Designing a minibinder against a barley GRF-type domain-containing protein

The target was a GRF-type domain-containing protein from Hordeum vulgare subsp. vulgare.

Target sequence: MVSWSEGSISSWDDESVTSQLSRTIPCYEWSGIGHELSSCCLHVEPCVRQVAFQSTDTGRRFLACAKEKAEEKCGYLEWIDPEWSVAMQFCIGQLWSMHDKENEDRIRENLKFGEEIFKVIGEKRKMEEELRFFRLDFAKMVDEKEEAINQLRSARLAISDLKEEVEKKKLADHGCTNLH

Starting binder: MSNFFTDEEEKKLHEKVIRYVDSDDDDDDGDDDLEEIIEYLEEMKEKSKDDPAARVLFIKLLALLKA

Co-folded model of the target and the binder:
């Protein structure tokens, strides 16, 4: 099974463990372990700086448990940025709708490409089979031509032999008159 | 927390998004409206280059629109 997600989604295996933001986006300006920050997760360890990339929280900076494995993460989450205004949440929602629509169109296009690729592969296999049969027929025709050429050679030799036999009889008839 | 949008800037974005949402699918205006939203977000990103928090917001909003 091939996953198309590139690092923006951890894994579907992880969904049963947390009710937290599952999507974040890399941001150089707000990243890495916040050693200089006093905030700690429930493990009493420094938090990681992350930026939300989910729903109307998109763009909000937060601090979260720095554990790499989802099953080890506590549920600590501390927002740095407040909730966006209602008007901004509407805009972000519409931007997500635009993104989802484009993604749906891309998925639909990929499915069409997949269908076309499958069709082309089938046609290629059919052509390869036809070519294989044609190659066999061609080889048979080459053999038949060679046999016909050999038969012509044999006939020419037989004609040549008969001509020699006729000439020998002509000479023998004259020689019979000479014998001796 | 710093102000990422003035009320005017928020209103402008909201108006552009509404225009895109209200656009007729039969017209080519939808592509132009989307480009206008992108251009506005890029403008806002440039205006916020001295405010890292604002830059984060606009960079991520542009990421939504640029697959």
């Amino acid at each position: 099974m091939v996953s198309w997600s590139e690092g923006s989604i951890s894994s579907w295996d992880d969904e049963s463990v947390t009710s937290q933001l599952s999507r974040t986006i890399p941001c150089y300006e707000w990243s890495g372990i916040g050693h200089e920050l006093s905030s700690c997760c429930l493990h009493v360890e420094p938090c990681v700086r992350q930026v939300a990339f989910q729903s109307t929280d998109t763009g909000r900076r937060f601090l979260a448990c720095a554990k790499e494995k989802a099953e080890e993460k506590c549920g600590y989450l501390e927002w740095i940025d407040p909730e966006w205004s209602v008007a901004m949440q509407f805009c972000i929602g519409q931007l997500w709708s635009m993104h989802d629509k484009e993604n749906e169109d891309r998925i639909r296009e990929n499915l069409k490409f997949g269908e076309e690729i499958f069709k082309v592969i089938g046609e290629k296999r059919k052509m390869e089979e036809e070519l294989r049969f044609f190659r066999l027929d061609f080889a048979k025709m080459v053999d038949e031509k060679e046999e016909a050429i050999n038969q012509l050679r044999s006939a020419r030799l037989a004609i040549s032999d008969l001509k020699e036999e006729v000439e020998k009889k002509k000479l023998a008839d004259h020689g019979c008159t000479n014998l001796h | 927390m710093s102000n990422f949008f003035t009320d005017e800037e928020e209103k402008k974005l909201h108006e552009k998004v509404i225009r895109y949402v209200d656009s007729d699918d039969d017209d080519d205006d939808g592509d132009d409206d989307l480009e206008e939203i992108i251009e506005y977000l890029e403008e806002m990103k440039e205006k916020s280059k001295d405010d890292p928090a604002a830059r984060v917001l606009f960079i991520k909003l542009l990421a939504l629109l640029k697959a």

However plausible they may seem, all the structures and binding effects here were computed, not measured.

1. With Leu13Ala, in the binder's first helix, predicted binding suffered. Neither this variant nor the starting design settled into a reliable pose, so contacts could not explain the loss. The starting design remained the template, the best so far and the base for the next swap.

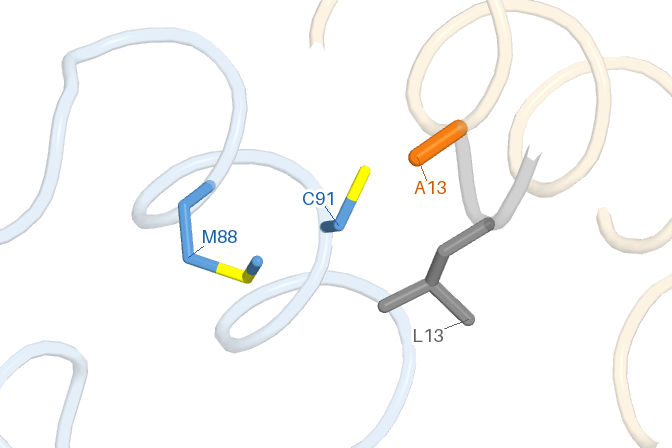
Leu13Ala near target Met88 and Cys91, with the old side chain in gray, the new one in orange and target residues in blue. Throughout, dashed lines are the polar contacts of just the one model drawn; only those that persist from model to model count as bonds in the text.

2. Ile37Gln, in the second helix, was a predicted step back from the template. A polar amide replaced a branched hydrocarbon, but with both poses uncertain, the cause was unclear. The isoleucine stayed.

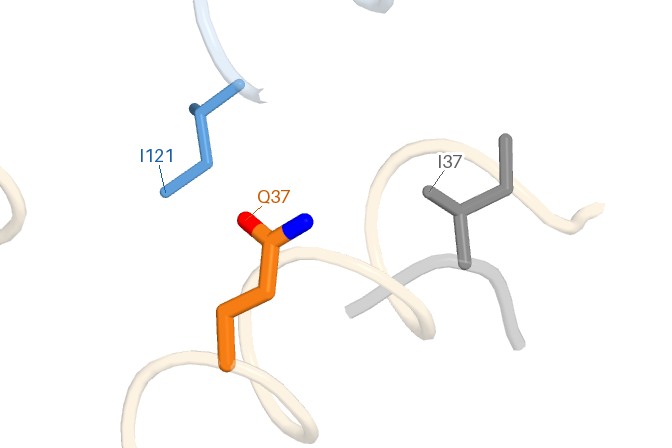
Ile37Gln near target Ile121, with the old binder laid onto the new pose.

3. Given Arg55Pro, in the third helix, the binder was expected to bind about as strongly as before. There was still no dependable pose in which to judge the missing charge, and the template kept its arginine.

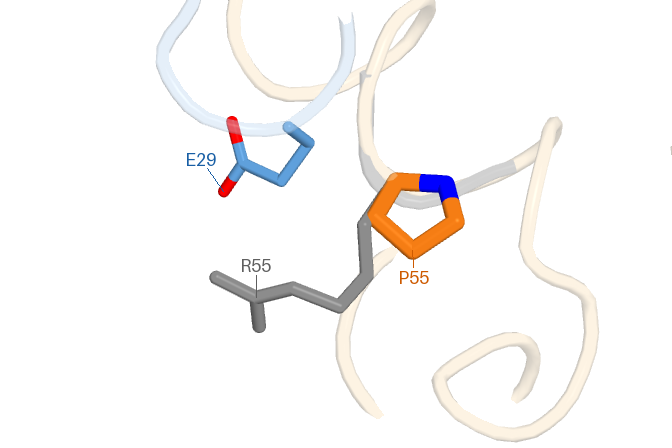
Arg55Pro near target Glu29.

4. With Val56Ser, one position along, predicted binding improved. A credible pose emerged, with the serine resting against target Cys27. A smaller, more polar side chain may have fitted this spot more easily, though the valine's contacts were too uncertain for comparison. This variant became the template.

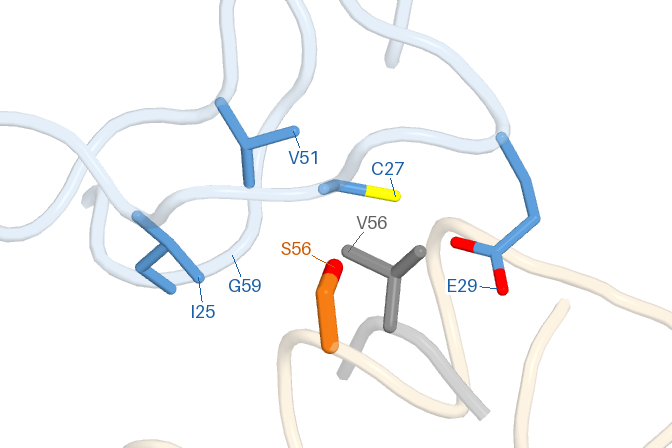
Val56Ser among target Ile25, Cys27, Glu29, Val51 and Gly59.

5. Ser2Gly/Ser56Gly/Leu57Lys/Ala67Lys was a large predicted regression, and the pose became unreliable. In the template, Ser56 had touched target Cys27, and Leu57 had lain against target Thr58 and Gly59. Near the binder's ends, Ser2 and Ala67 had only grazed target Trp84 and Glu102, respectively. Glycine can loosen a helix and lysine is costly to bury, but no single swap could be blamed. All four were dropped.

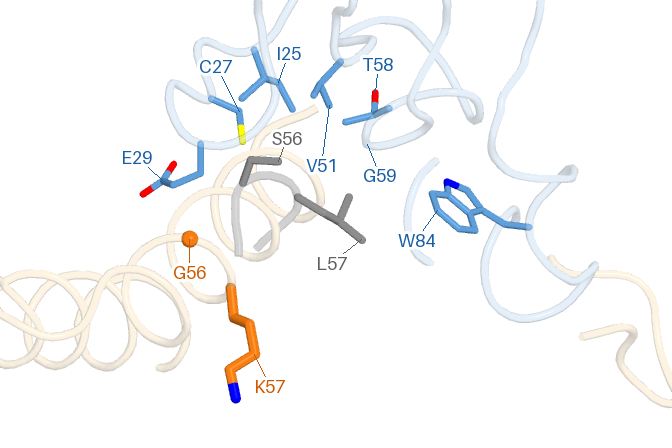
Leu57Lys and Ser56Gly laid onto the earlier pose, near target Cys27, Thr58, Gly59 and Trp84.

6. Carrying Leu65Arg, the binder was predicted to bind far less strongly. This third-helix leucine had nestled against Leu95 and Met98 on a target helix, while the arginine variant had no convincing pose. That greasy surface probably offered little to compensate a charged group, and the leucine stayed.

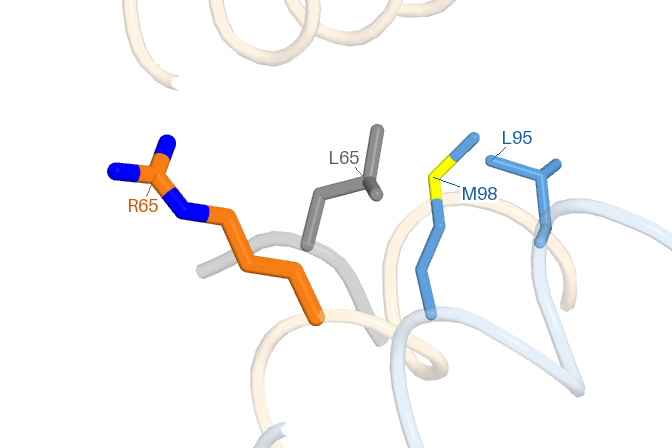
Leu65Arg beside target Leu95 and Met98.

7. As for Lys60Arg, also in the third helix, predicted binding fell. The lysine had leaned on target Ile25 and Phe53, and with arginine the pose was again uncertain. The swap kept the charge but enlarged the group carrying it, which may have been harder to fit beside two hydrophobic residues. It was not kept.

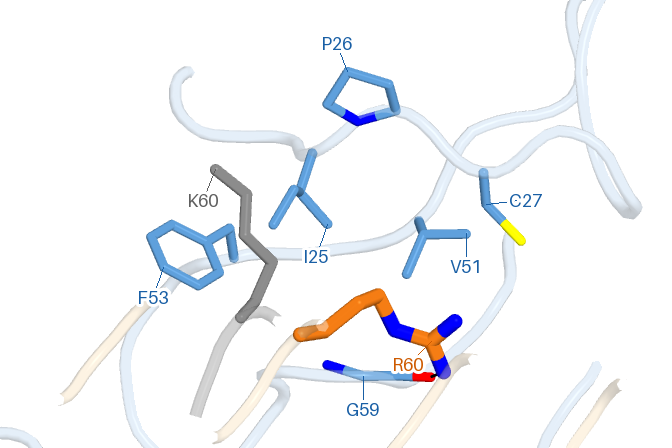
Lys60Arg near target Ile25, Pro26, Val51 and Phe53.

8. Leu64Gln fell far behind the template in predicted binding. The leucine, late in the third helix, had fitted among target Phe53, Leu95, Trp96 and His99, with a backbone hydrogen bond to His99. No trustworthy pose survived the swap. Glutamine is similar in size, so the likely problem was a polar amide in a largely hydrophobic pocket. The template was unchanged.

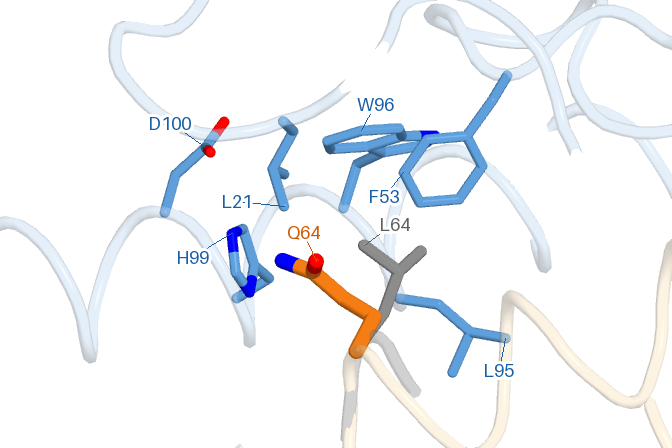
Leu64Gln laid onto the earlier pose, among target Phe53, Leu95, Trp96 and His99.

9. With Lys60Ala in place, the binder was expected to bind far more strongly. The alanine kept the contact with target Phe53 but gave up Ile25, and the pose shifted. Binder Ser56 now touched target Val51 and hydrogen-bonded to the backbone of Gly59, while binder Arg55 met target Glu29. On the binder's side, Glu10 lost its hydrogen bond to the target's Met88 backbone, His14 left target Ala87, and Pro52 left target Glu29.

Taken with the arginine result, this suggested that a long, charged side chain at position 60 had obstructed a better fit. This variant became the template.

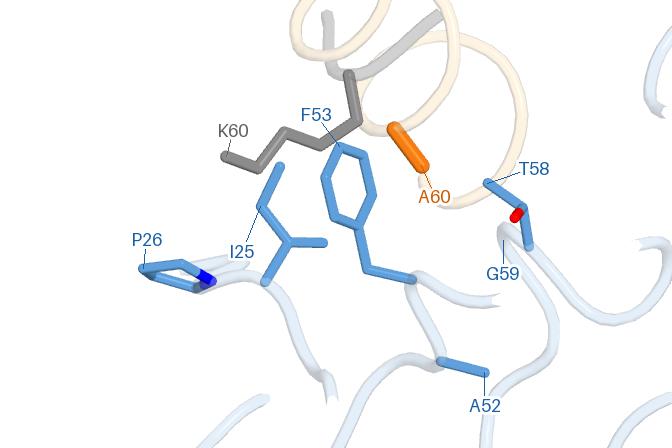
Lys60Ala near target Ile25, Phe53, Thr58 and Gly59.

10. With Pro52Trp, at the start of the third helix, predicted binding was essentially unaffected. The proline had only brushed target Arg61, whereas the tryptophan spread across Glu29, Trp30 and Arg61. Binder Ile59 also reached target Cys27, but binder Arg55 lost its contact with Glu29. The gains and the loss may have cancelled out, and the proline stayed.

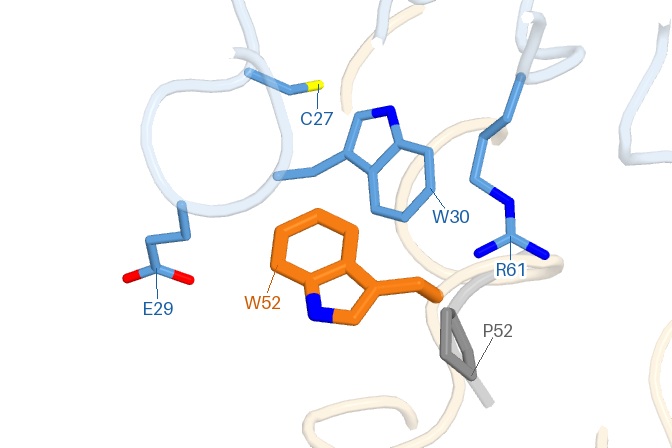
Pro52Trp near target Cys27, Glu29, Trp30 and Arg61.

11. Leu64Ile came out about level with the template in the predictions. Isoleucine held on to target Phe53, Leu95, Trp96 and His99 and added Thr58. Elsewhere, binder Leu65 gained target Met98, while binder Leu57 and Ala63 lost target Met88 and Ile25, respectively. Set beside glutamine, this implied that the pocket cared more about hydrophobic character than exact branching. The leucine was retained.

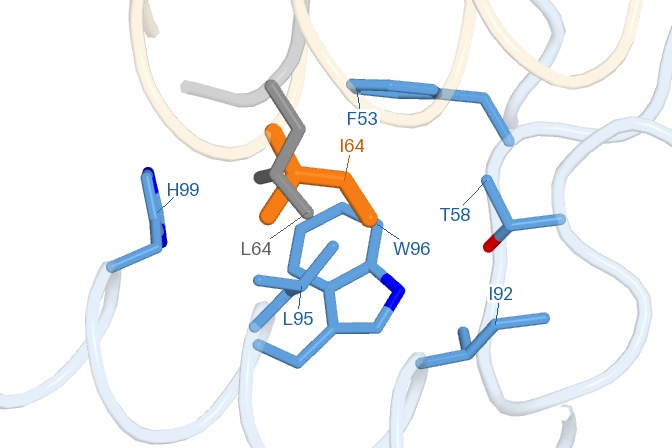
Leu64Ile among target Phe53, Thr58, Leu95, Trp96 and His99.

12. After Ser2Met/His14Tyr/Leu57Phe/Ala67Ser, the binder was predicted to bind more strongly. In the N-terminal loop, Met2 lay against target Trp84, Ser85 and Met88, where serine had made no lasting contact. In the first helix, Tyr14 touched target Ala87 and Cys91, in place of histidine's Phe90 and Cys91. Phe57 kept the leucine's partners, target Trp84 and Met88. At the C-terminus, Ser67 hydrogen-bonded to target His99, which alanine had merely skimmed.

Fuller hydrophobic cover around Trp84 and Met88 may have helped, as may the new hydrogen bond, but no swap was tested alone. All four entered the template.

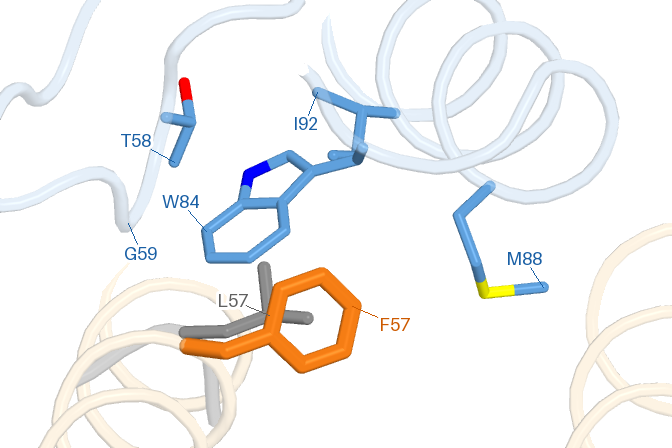
Leu57Phe near target Thr58, Trp84, Met88 and Ile92.

13. As for Ala63Leu, in the third helix, predicted binding hardly moved. Both side chains touched target Ile25 and Phe53. There was apparently room for the larger residue, but it found no new partner, and the alanine stayed.

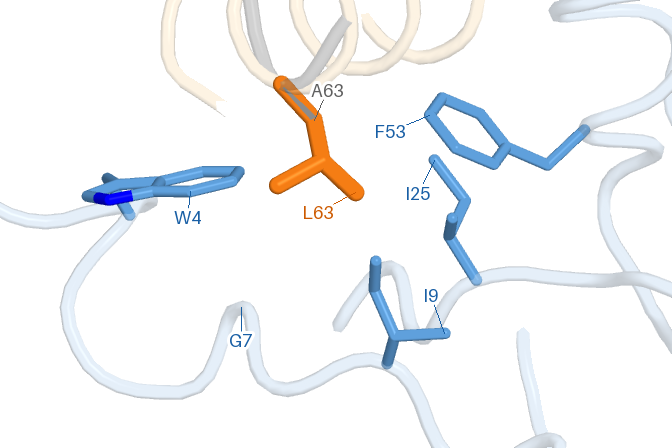
Ala63Leu near target Ile25 and Phe53, with the old binder laid onto the new pose.

14. Leu65Trp was a predicted setback against the template. The tryptophan kept target Leu95 and added Met98 and His99, while binder Tyr14 and Val17 gained target Phe90 and Gln94, respectively. However, binder Ser56 lost its hydrogen bond to the target's Gly59 backbone, Ala60 lost its contact with target Thr58, and Met2 parted from target Ser85.

The bulky ring may have nudged the binder out of its fit elsewhere. With both arginine and tryptophan faring worse, this site seemed to prefer a moderately sized hydrophobic side chain, and leucine remained.

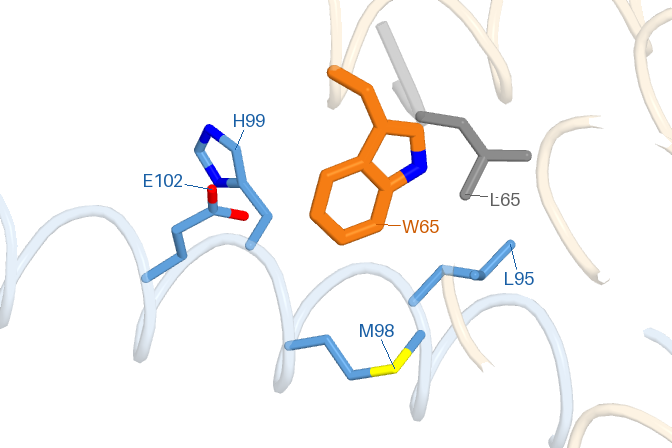
Leu65Trp beside target Leu95, Met98, His99 and Glu102.

15. With Asp24Asn, at the end of the first helix, the binder was expected to bind about as well as before. The aspartate had rested on target Met98, which the asparagine scarcely reached. Neither that contact nor the negative charge appeared decisive, and the swap was not kept.

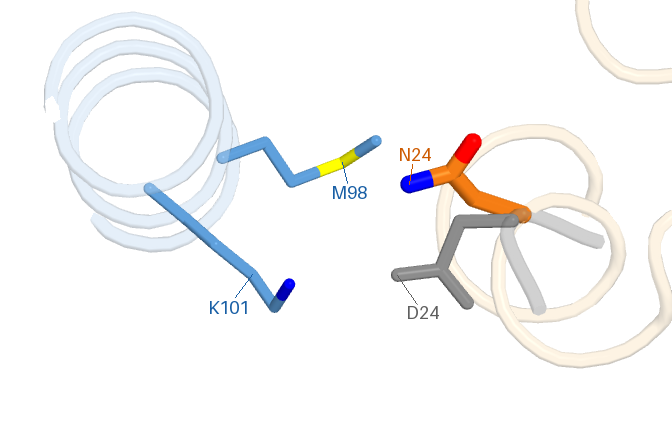
Asp24Asn near target Met98 and Lys101.

16. With Asp25Trp, in the following loop, predicted binding was little changed. The aspartate's salt bridge to target Lys101 gave way to tryptophan lying against the same lysine. Lysine offers both a charged tip and a hydrocarbon stem, so one interaction may have stood in for the other. The template kept its aspartate.

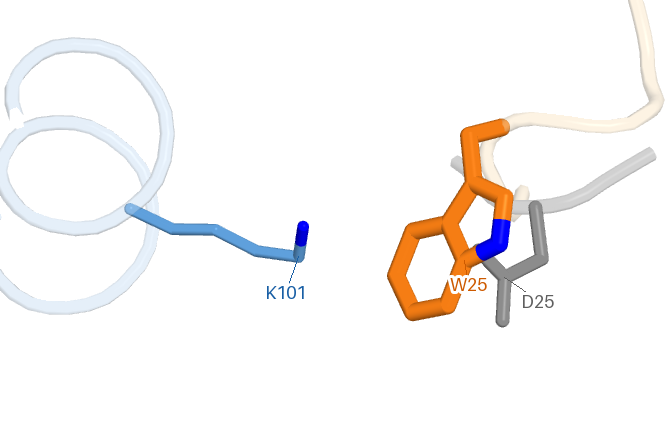
Asp25Trp beside target Lys101.

The best design overall was variant 12, which carried Ser2Met/His14Tyr/Val56Ser/Leu57Phe/Lys60Ala/Ala67Ser. It had a confidently modelled interface and was predicted to bind far better than the start.

Final binder: MMNFFTDEEEKKLYEKVIRYVDSDDDDDDGDDDLEEIIEYLEEMKEKSKDDPAARSFFIALLALLKS

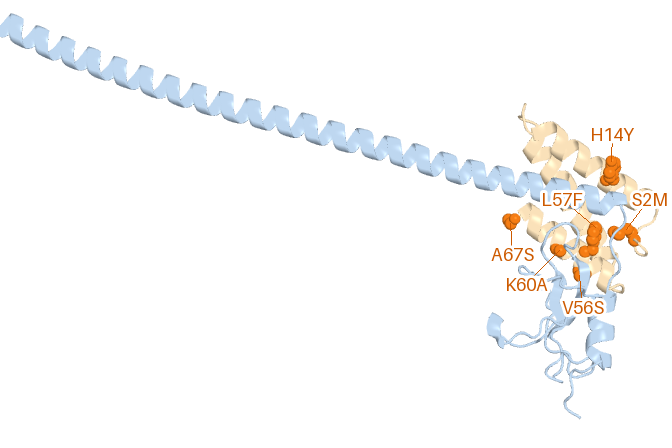
The final complex, with the target in pale blue, the binder in pale orange and side chains that differ from the start as orange spheres.

The predictions favored hydrophobic cover along the target's surface from Trp84 to His99. Binder Leu64 filled the pocket of Phe53, Leu95, Trp96 and His99, where isoleucine served about equally well, and Leu65 sat against target Leu95. Binder Met2, Phe4, Leu13 and Phe57 gathered around target Trp84 and Met88. Tyr14, Val17, Tyr20 and Val21 of the first helix followed the target from Ala87 to Met98, though none was changed on its own.

Near the target's Val51, Thr58 and Gly59, the predictions favored small side chains: alanine at binder position 60, and serine at 56, where it could hydrogen-bond to the target backbone. Polar contacts lined the edges, including binder Ser67 with target His99 and Asp25 with target Lys101, although the latter proved replaceable.

Extra bulk at binder positions 25, 52 and 63 brought no clear predicted gain. The choices to avoid, according to the predictions, were lysine or arginine at 60, glutamine at 64, and arginine or tryptophan at 65, along with the less well explained alanine at 13 and glutamine at 37.